The target is the enamine deaminase RidA.

Target sequence: MTRVMTLAAPRPGGHYEQAIVAGNTVFVSGQLGVLRGEDPTRPLRAQTLFALANMEAVLIASGCDRSRVVKTTVYVSDIADWDEVNAAYADFFGHHRPARSVVPAGLLHFGAKLEIEAIAVI

Starting nanobody, numbered sequentially along its chain: QVQLVESGGGLVQSGDSLRLSCTASGRTDDIKSMGWYRQAPGKRRELVADIIGDSFTDYADSVKGRFTISRDNTKDTVYLQMNSLKPEDTAVYYCNAATVGDPPSYWGKGTQVTVSS

The predicted pose of the binder on its target:
Amino acid sequence: MTRVMTLAAPRPGGHYEQAIVAGNTVFVSGQLGVLRGEDPTRPLRAQTLFALANMEAVLIASGCDRSRVVKTTVYVSDIADWDEVNAAYADFFGHHRPARSVVPAGLLHFGAKLEIEAIAVI
Amino acid sequence: QVQLVESGGGLVQSGDSLRLSCTASGRTDDIKSMGWYRQAPGKRRELVADIIGDSFTDYADSVKGRFTISRDNTKDTVYLQMNSLKPEDTAVYYCNAATVGDPPSYWGKGTQVTVSS
């Protein structure tokens, strides 16, 4: 197993790595829409794209990119945000369509509007 | 550390244009987004426009179609082209850079934009 660490993505704030590479499979830790100390009212599209940009920085450090993502799980604090999250997510992935779940969650860390985790293959 | 320097503010008439610029210096490699916020007296600081990741943009509804954010080829400078200015656009405009480090963001000192009727 390989632990992934890049300065291009948020340092882990707890007992986890940015990602674990097991064989050919990359498991990316959840990326929040805002970090500690940021304004949690930052617009949903901005939070979604920020989380996805950080996810990709971790993927690049793991030896792949967004085109190699096979599964995402998107946690939203409010399911009414589904359409706006989907639009930003689609802009990010373009023609690539990972398997996906969008899951309504309660309060997310730092008051974030969303959190995204991913599984990719090198 | 990152330092942000804004320029281009001033006093203009309603309907005029202004172009703000913000240059980042220092350790700029971990910047994930750059953009503009504004704060009018007695109001909360609000997002005006943002460039996130590679080139994804976001705009406040109140400025869509009038303001355009852009970045130069080096990505160290971001611009806000403000067209069709209204008195309601009067505020201090702050450059922001969101990073993945600690601190998670940096702010400029702000530049005043005043739009007279």
């Amino acid at each position: 197993m390989t632990r992934v660490m890049t300065l291009a993505a948020p340092r882990p704030g707890g007992h986890y790595e940015q990602a674990i590479v097991a064989g050919n499979t990359v498991f990316v830790s959840g990326q929040l829409g805002v970090l500690r100390g940021e304004d949690p009212t930052r617009p949903l599209r901005a939070q979604t794209l920020f989380a996805l940009a950080n996810m990709e920085a971790v993927l690049i450090a793991s030896g792949c990119d967004r085109s190699r993502v096979v599964k995402t799980t998107v946690y939203v604090s409010d399911i009414a945000d589904w359409d706006e999250v989907n639009a930003a997510y689609a802009d990010f992935f373009g023609h690539h369509r990972p398997a996906r779940s969008v899951v309504p969650a309660g309060l997310l860390h730092f008051g974030a509007k969303l959190e995204i985790e991913a599984i990719a293959v090198i | 550390q990152v330092q942000l320097v804004e320029s281009g503010g001033g006093l203009v008439q309603s309907g005029d244009s202004l172009r703000l610029s913000c240059t980042a210096s220092g350790r700029t490699d971990d910047i994930k987004s750059m953009g503009w916020y504004r704060q009018a007296p007695g109001k909360r600081r609000e997002l005006v426009a943002d460039i996130i990741g590679d080139s994804f943009t976001d705009y406040a509804d109140s400025v869509k179609g009038r303001f355009t954010i852009s970045r130069d080829n080096t990505k160290d400078t971001v611009y806000l082209q403000m067209n069709s200015l209204k008195p309601e656009d009067t505020a201090v405009y702050y450059c922001n850079a969101a990073t993945v480090g600690d601190p998670p963001s940096y702010w400029g000192k702000g530049t005043q934009v005043t739009v007279s009727s």

All structures and effects on binding described here come from computation, not from experiment.

Is predicted binding to RidA worse or better with Asp54His/Asp102Asn? Far worse. In the baseline, the best design so far, Asp54 of CDR2 forms a salt bridge with the target's Arg66, though it also lies near the like-charged Glu56. Asp102 of CDR3 makes no lasting contact. The candidate cannot be placed reliably on the target. Losing the salt bridge is a plausible cause, but the two edits are not tested separately.

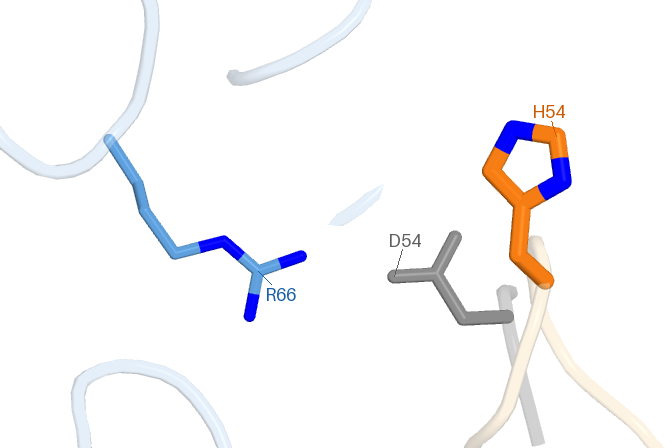
Asp54His is shown by the target's Arg66, with the old side chain gray, the new one orange and target residues blue. Each close-up shows one of several predicted models, with close polar atoms joined by dashes; some don't hold up in repeat predictions, and the text doesn't count them.

Could you check whether Ala98Leu is expected to give RidA a stronger partner than the baseline? Yes, a stronger one. Ala98 in CDR3 only grazes the target's Glu38, Arg42 and Phe50, whereas leucine packs against Glu38 and Arg42. Even charged residues have hydrocarbon stems for a leucine to rest on, and this packing apparently outweighs a lost hydrogen bond from the binder's framework Tyr37 to Arg42. Leu98 joins the baseline.

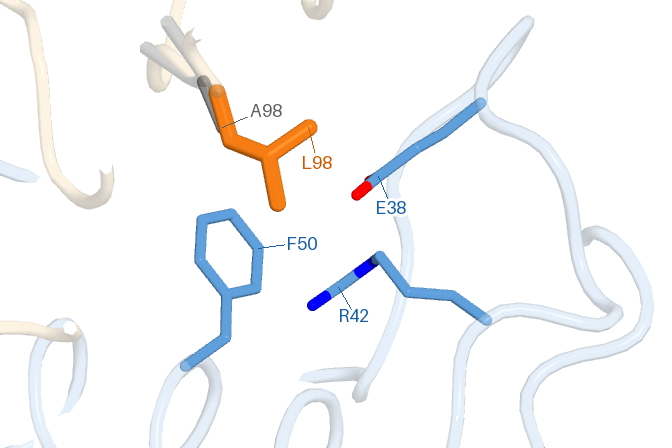
Ala98Leu is shown with the target's Glu38, Arg42 and Phe50.

How does the Phe56Tyr candidate fare in the predictions? It fares far worse. Phe56 of CDR2 lies against the target's Leu49, Asp91 and Phe92, and with tyrosine no dependable complex emerges. The only addition is a hydroxyl, which suggests that this spot lacks either the room or a suitable partner for a polar group at the tip of the ring.

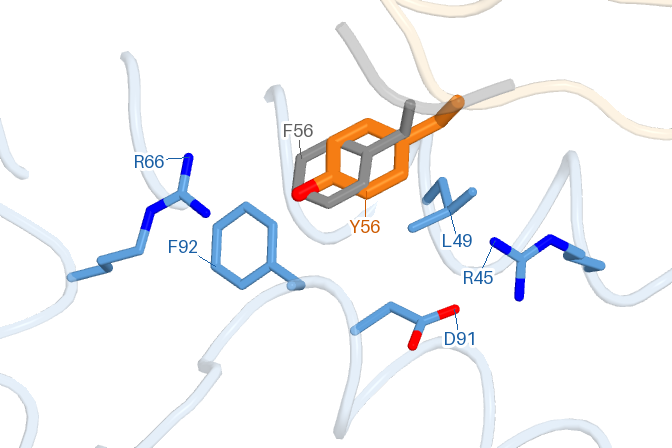
Phe56Tyr is shown among the target's Arg45, Leu49, Arg66, Asp91 and Phe92.

Is Ile52Leu predicted to enhance affinity, reduce it or leave it alone? To reduce it. Ile52 in CDR2 rests on Ala46, Leu49 and Phe50 of a target helix. Leucine keeps Leu49 and reaches Ala53 but gives up Ala46 and Phe50, while the binder's Leu98 comes away from Arg42. The two side chains are equally large and similarly oily, so the position of the branch seems to matter.

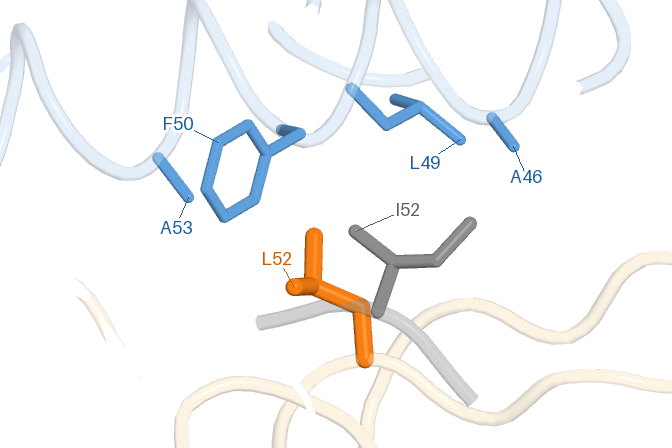
Ile52Leu is shown against the target's Ala46, Leu49, Phe50 and Ala53.

Is the Thr57Ile candidate expected to bind less well than the baseline? No, about as well. Thr57 of CDR2 makes a backbone hydrogen bond to the target's Arg45, which the isoleucine only brushes. The weaker contact has no clear cost, so the interface probably depends little on it. The baseline keeps threonine.

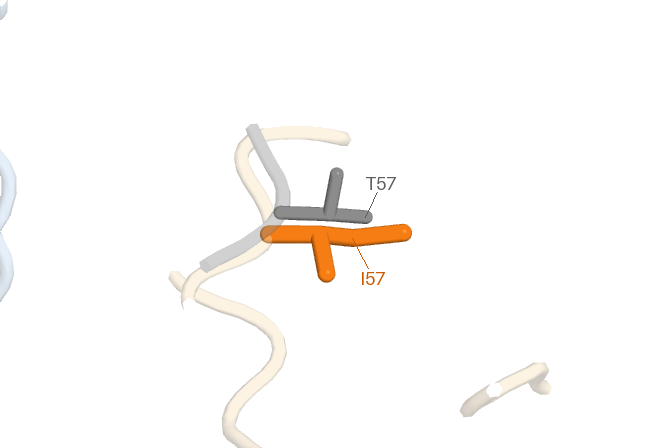
Thr57Ile is shown with no target residue near enough to draw.

Does modelled binding get worse or better with Gly53Asp/Asp58Gly? Much worse. In CDR2, Gly53 just skims the target's Ala53, while Asp58 packs against the target's Arg45 and forms a salt bridge with it. The candidate's placement is uncertain. Either edit could be responsible, since one puts a charge close to a small nonpolar residue and the other removes a contacting side chain altogether.

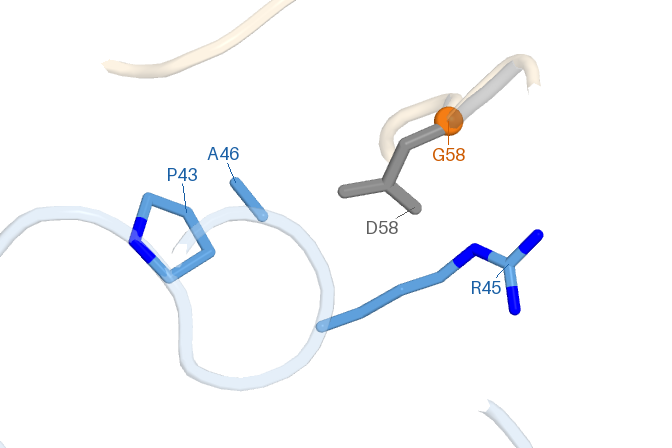
Asp58Gly, laid onto the earlier design's pose, is shown with the target's Pro43, Arg45 and Ala46.

Would Thr99Ser/Pro104Arg give RidA a stronger predicted partner? Yes, a stronger one. In CDR3, Thr99 lightly touches the target's Leu35 and Phe50, and Pro104 packs on Leu35 and Glu38. Both replacements merely graze Leu35, so their own contacts do not explain the gain. Nearby, however, the binder's Leu98 now packs on Leu35 and its Val100 on Phe50, as though the loop has settled differently. Both edits are carried forward, with neither credited alone.

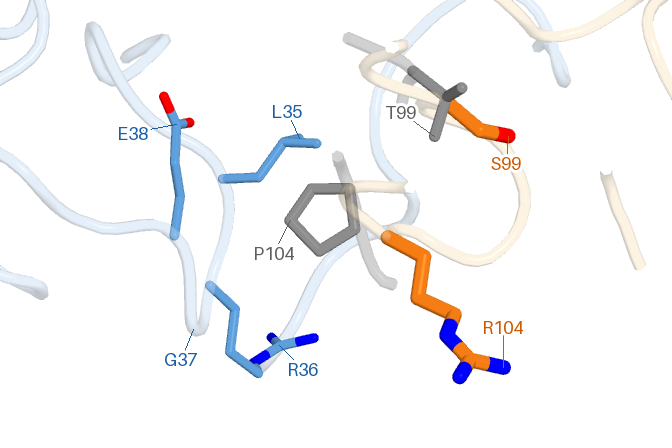
Pro104Arg and Thr99Ser are shown near the target's Leu35, Arg36, Gly37 and Glu38.

How does Leu98Phe fare in the model? Far worse than the baseline. Leu98 by now fits among the target's Leu35, Glu38, Arg42 and Phe50, and phenylalanine leaves no trustworthy binding arrangement. Taken with the earlier gain over alanine, this suggests a space that a medium aliphatic side chain fills well but a broad, rigid ring does not fit.

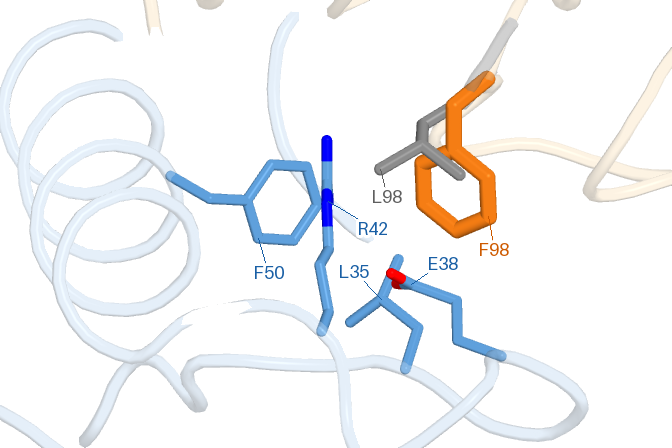
Leu98Phe is shown among the target's Leu35, Glu38, Arg42 and Phe50.

Would you class Asp58Glu/Val100Asn as enhancing, reducing or neutral for predicted affinity? Strongly reducing. Asp58 pairs with the target's Arg45, and Val100 in CDR3 covers the target's Ala8, Ala9, Pro10 and Phe50. The candidate finds no convincing position. Glutamate keeps the charge but lengthens its reach, while asparagine brings a polar amide to a nonpolar patch. The latter looks costly, though the effects cannot be separated.

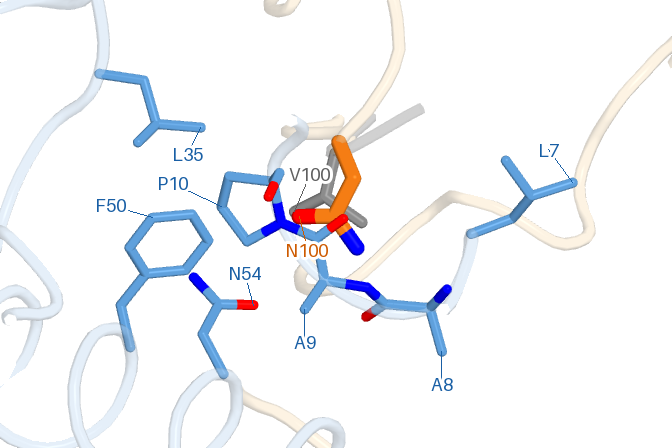
Val100Asn is shown with the target's Leu7, Ala8, Ala9, Pro10, Leu35, Phe50 and Asn54.

Is Ile52Phe/Asp58Leu predicted to bind less well than the baseline? Yes, much less well. These CDR2 edits replace Ile52, which sits on the target's Ala46, Leu49 and Phe50, and Asp58, the partner of its Arg45. The resulting complex is too uncertain to read. Both side chains grow bulkier against the same helix, so crowding is possible, and the salt bridge can no longer form.

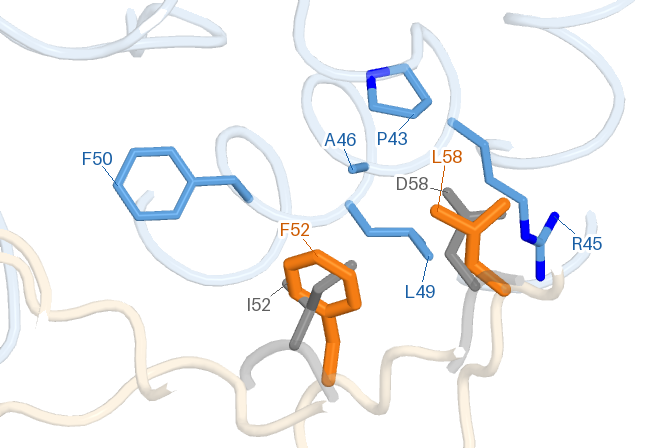
Ile52Phe and Asp58Leu are shown beside the target's Pro43, Arg45, Ala46, Leu49 and Phe50.

Is computed binding worse or better with Lys32Arg/Asp50Phe? Worse by a wide margin. Lys32 of CDR1 hydrogen-bonds to the backbone of the target's Ala8 and lies along its Phe50, Ala53 and Asn54. The binder's Asp50, in CDR2, only just reaches the target's Arg42 and Ala46. No reliable complex is obtained. Arginine's broader tip or the new ring may not fit, but which is unclear.

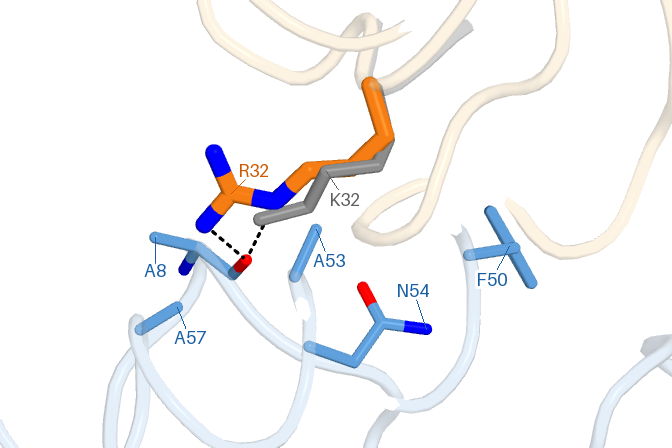
Lys32Arg is shown with the target's Ala8, Phe50, Ala53, Asn54 and Ala57.

Could you check whether Val100Thr/Ser105Ala makes a stronger partner in the predictions? No, a weaker one. In CDR3, threonine keeps valine's packing on the target's Ala8, Ala9 and Pro10 and adds hydrogen bonds to the backbone of Leu7 and Arg11, but loses Phe50. Ala105 packs on the target's Glu38, where serine only brushed Leu35.

Elsewhere, the binder's Lys32 gains hydrogen bonds to Ala53 and Asn54, and its Asp50 a salt bridge to Arg42, while Thr57 loses its bond to Arg45 and Leu98 leaves Leu35. New polar contacts must pay for displaced water, and here they may not make up for lost nonpolar packing.

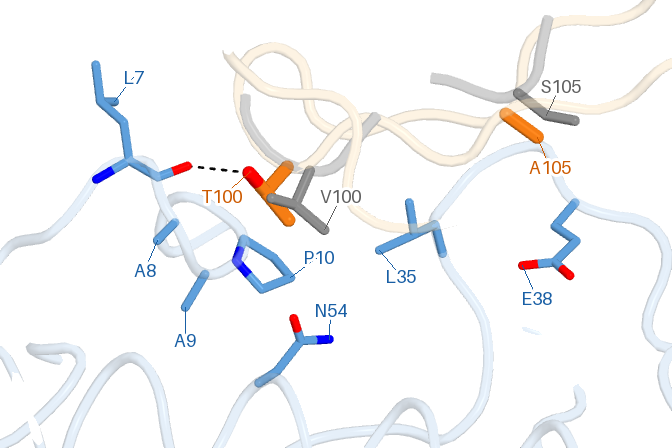
Val100Thr and Ser105Ala are shown with the target's Leu7, Ala8, Ala9, Pro10, Leu35, Glu38 and Asn54.

How is Lys32Ile/Asp58Ala expected to fare against the baseline? Far worse. Ile32 retains the target's Phe50 but loses lysine's hydrogen bond to Ala8 and its packing on Ala53 and Asn54. Ala58 touches the target's Arg45 and Ala46 without a salt bridge. The nanobody shifts, its Asp50 pairing with Arg42 while Leu98 leaves Leu35 and Val100 leaves Phe50. That wider disturbance may explain the drop better than any single lost bond.

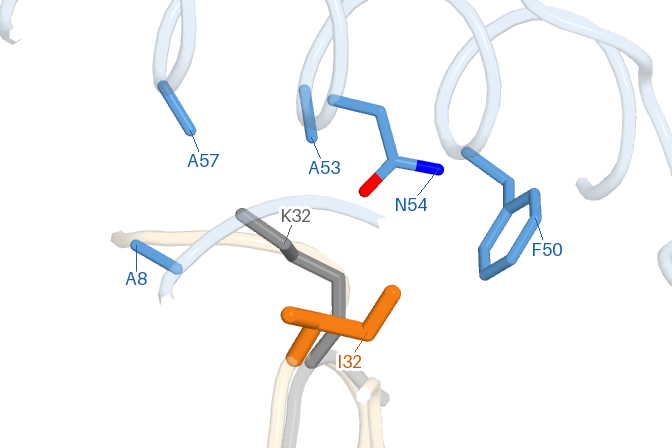
Lys32Ile is shown beside the target's Ala8, Phe50, Ala53, Asn54 and Ala57.

Is Ile52Val/Val100Phe computed to enhance affinity, reduce it or be neutral? To reduce it sharply. Valine shortens the side chain lying on the target's Ala46, Leu49 and Phe50, while phenylalanine enlarges the one on Ala8, Ala9, Pro10 and Phe50. The model cannot settle on a complex. Both sites remain hydrophobic, so a poor fit at one or both is the likely trouble.

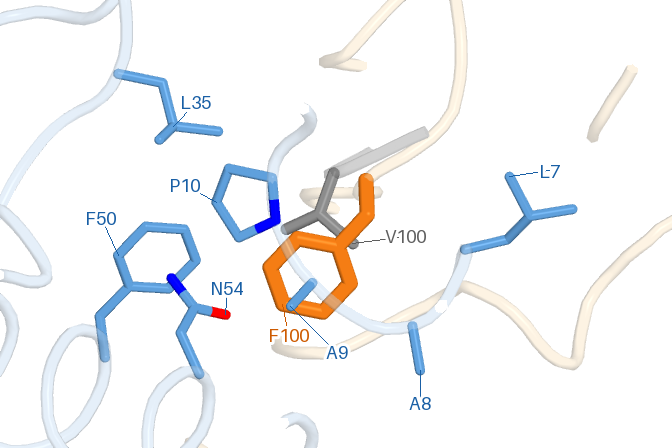
Val100Phe is shown among the target's Leu7, Ala8, Ala9, Pro10, Leu35, Phe50 and Asn54.

Does Thr57Pro/Gly101Asn bind less well in the model? Yes, far less well. Thr57 has its backbone hydrogen bond to the target's Arg45, and Gly101 of CDR3 passes lightly by the target's Leu7 and Arg11. The candidate has no dependable placement. Since isoleucine is tolerated at 57, backbone shape is a likelier cause than losing the threonine: proline restricts the chain, and replacing glycine also removes flexibility.

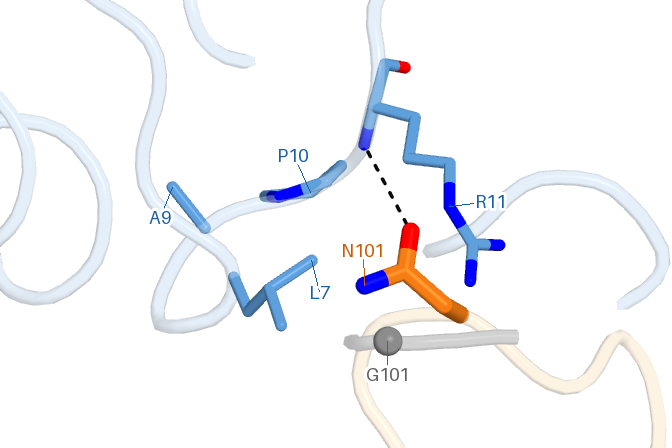
Gly101Asn is shown near the target's Leu7, Ala9, Pro10 and Arg11.

Is predicted binding worse or better with Asp58Val/Pro103Ile? Far better. Val58 gives up the salt bridge but packs on the target's Arg45 and Ala46. In CDR3, Pro103 lay only against the target's Leu35, whereas isoleucine also reaches Arg11 and Arg36. The binder's Asp30 gains packing on Leu7 and its Asp50 a salt bridge to Arg42, though Leu98 leaves Leu35.

Broader nonpolar contact probably helps, although neither edit is isolated. The bridge to Arg45 is evidently dispensable in this setting, so its loss need not explain the earlier setbacks involving position 58. Both edits enter the baseline.

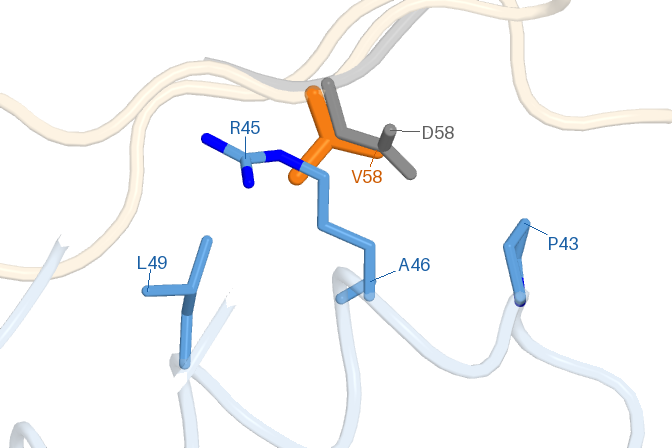
Asp58Val is shown with the target's Pro43, Arg45, Ala46 and Leu49.

Would Asp30Gly be expected to give RidA a stronger partner? No, a roughly equivalent one. Asp30 in CDR1 rests on the target's Leu7, and glycine keeps no steady contact. A charged group against a leucine presumably contributes little. The baseline retains aspartate.

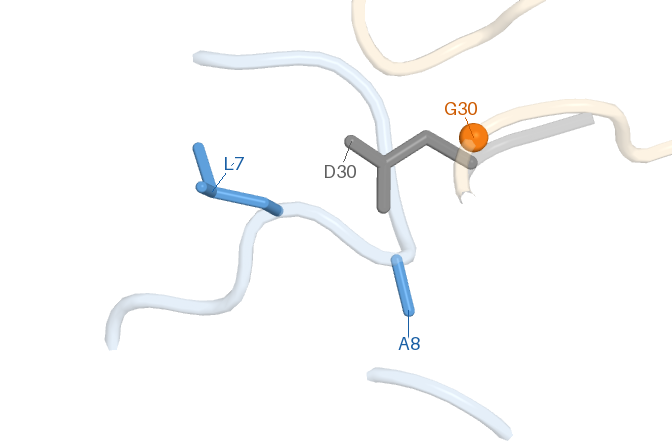
Asp30Gly is shown by the target's Leu7 and Ala8.

Could you say briefly how Lys32Ile/Ser99Asp fares in the predictions? About equally. Ile32 loses the hydrogen bond to the target's Ala8 but this time keeps the packing on Phe50, Ala53 and Asn54. Asp99, like serine, only skims the target's Leu35, and the binder's Ile52 loses touch with Phe50. Packing at 32 may therefore matter more than charge, and Lys32Ile is not harmful in every setting. Neither edit is kept.

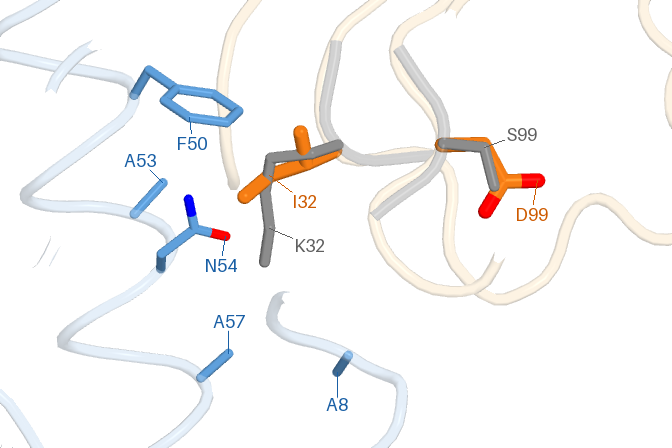
Lys32Ile and Ser99Asp are shown with the target's Ala8, Phe50, Ala53, Asn54 and Ala57.

How would you classify the predicted effect of Ile52Asn on affinity? Strongly reducing. Isoleucine covers the target's Ala46, Leu49 and Phe50, and with asparagine no credible complex is found. Those nonpolar side chains offer an amide no hydrogen-bond partners. Together with the leucine result, this suggests that the site needs both hydrophobicity and a particular shape.

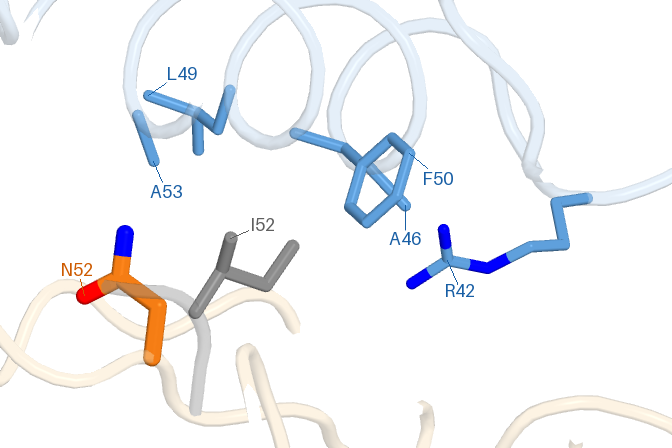
Ile52Asn, laid onto the earlier design's pose, is shown with the target's Arg42, Ala46, Leu49, Phe50 and Ala53.

Which design is best overall? The one carrying Asp58Val/Ala98Leu/Thr99Ser/Pro103Ile/Pro104Arg. It is predicted to bind far better than the starting nanobody, and its interface is modelled with confidence.

Final sequence: QVQLVESGGGLVQSGDSLRLSCTASGRTDDIKSMGWYRQAPGKRRELVADIIGDSFTVYADSVKGRFTISRDNTKDTVYLQMNSLKPEDTAVYYCNALSVGDIRSYWGKGTQVTVSS

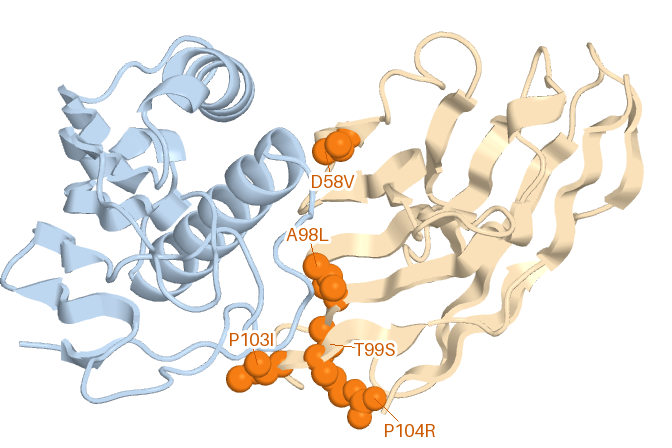
The whole final complex is shown with the target pale blue, the binder pale orange and side chains that differ from the start as orange spheres.

What, then, does RidA want from a binder? The predictions favor closely fitted nonpolar side chains. On the target's helices, that means the binder's Ile52 against Ala46, Leu49 and Phe50, and its Phe56 against Leu49, Asp91 and Phe92. Leu98 and Val100 link the target's Phe50 to its loops, at Arg42 and at Ala8 through Pro10 respectively. Val58 on the target's Arg45 and Ala46 and Ile103 on its Arg11, Leu35 and Arg36 are favored as a pair.

Salt bridges from the binder's Asp50 to Arg42 and Asp54 to Arg66 accompany this packing, though neither is tested alone. Position 32 appears to need a side chain that lies along the target's Phe50, Ala53 and Asn54, while 30, 57 and 99 tolerate some change.

The predictions argue against leucine or asparagine at 52, a hydroxyl on the ring at 56 and phenylalanine at 98. Less certainly, because the edits come in pairs, they discourage polar or bulky replacements for Val100 and backbone restrictions at 57 or 101.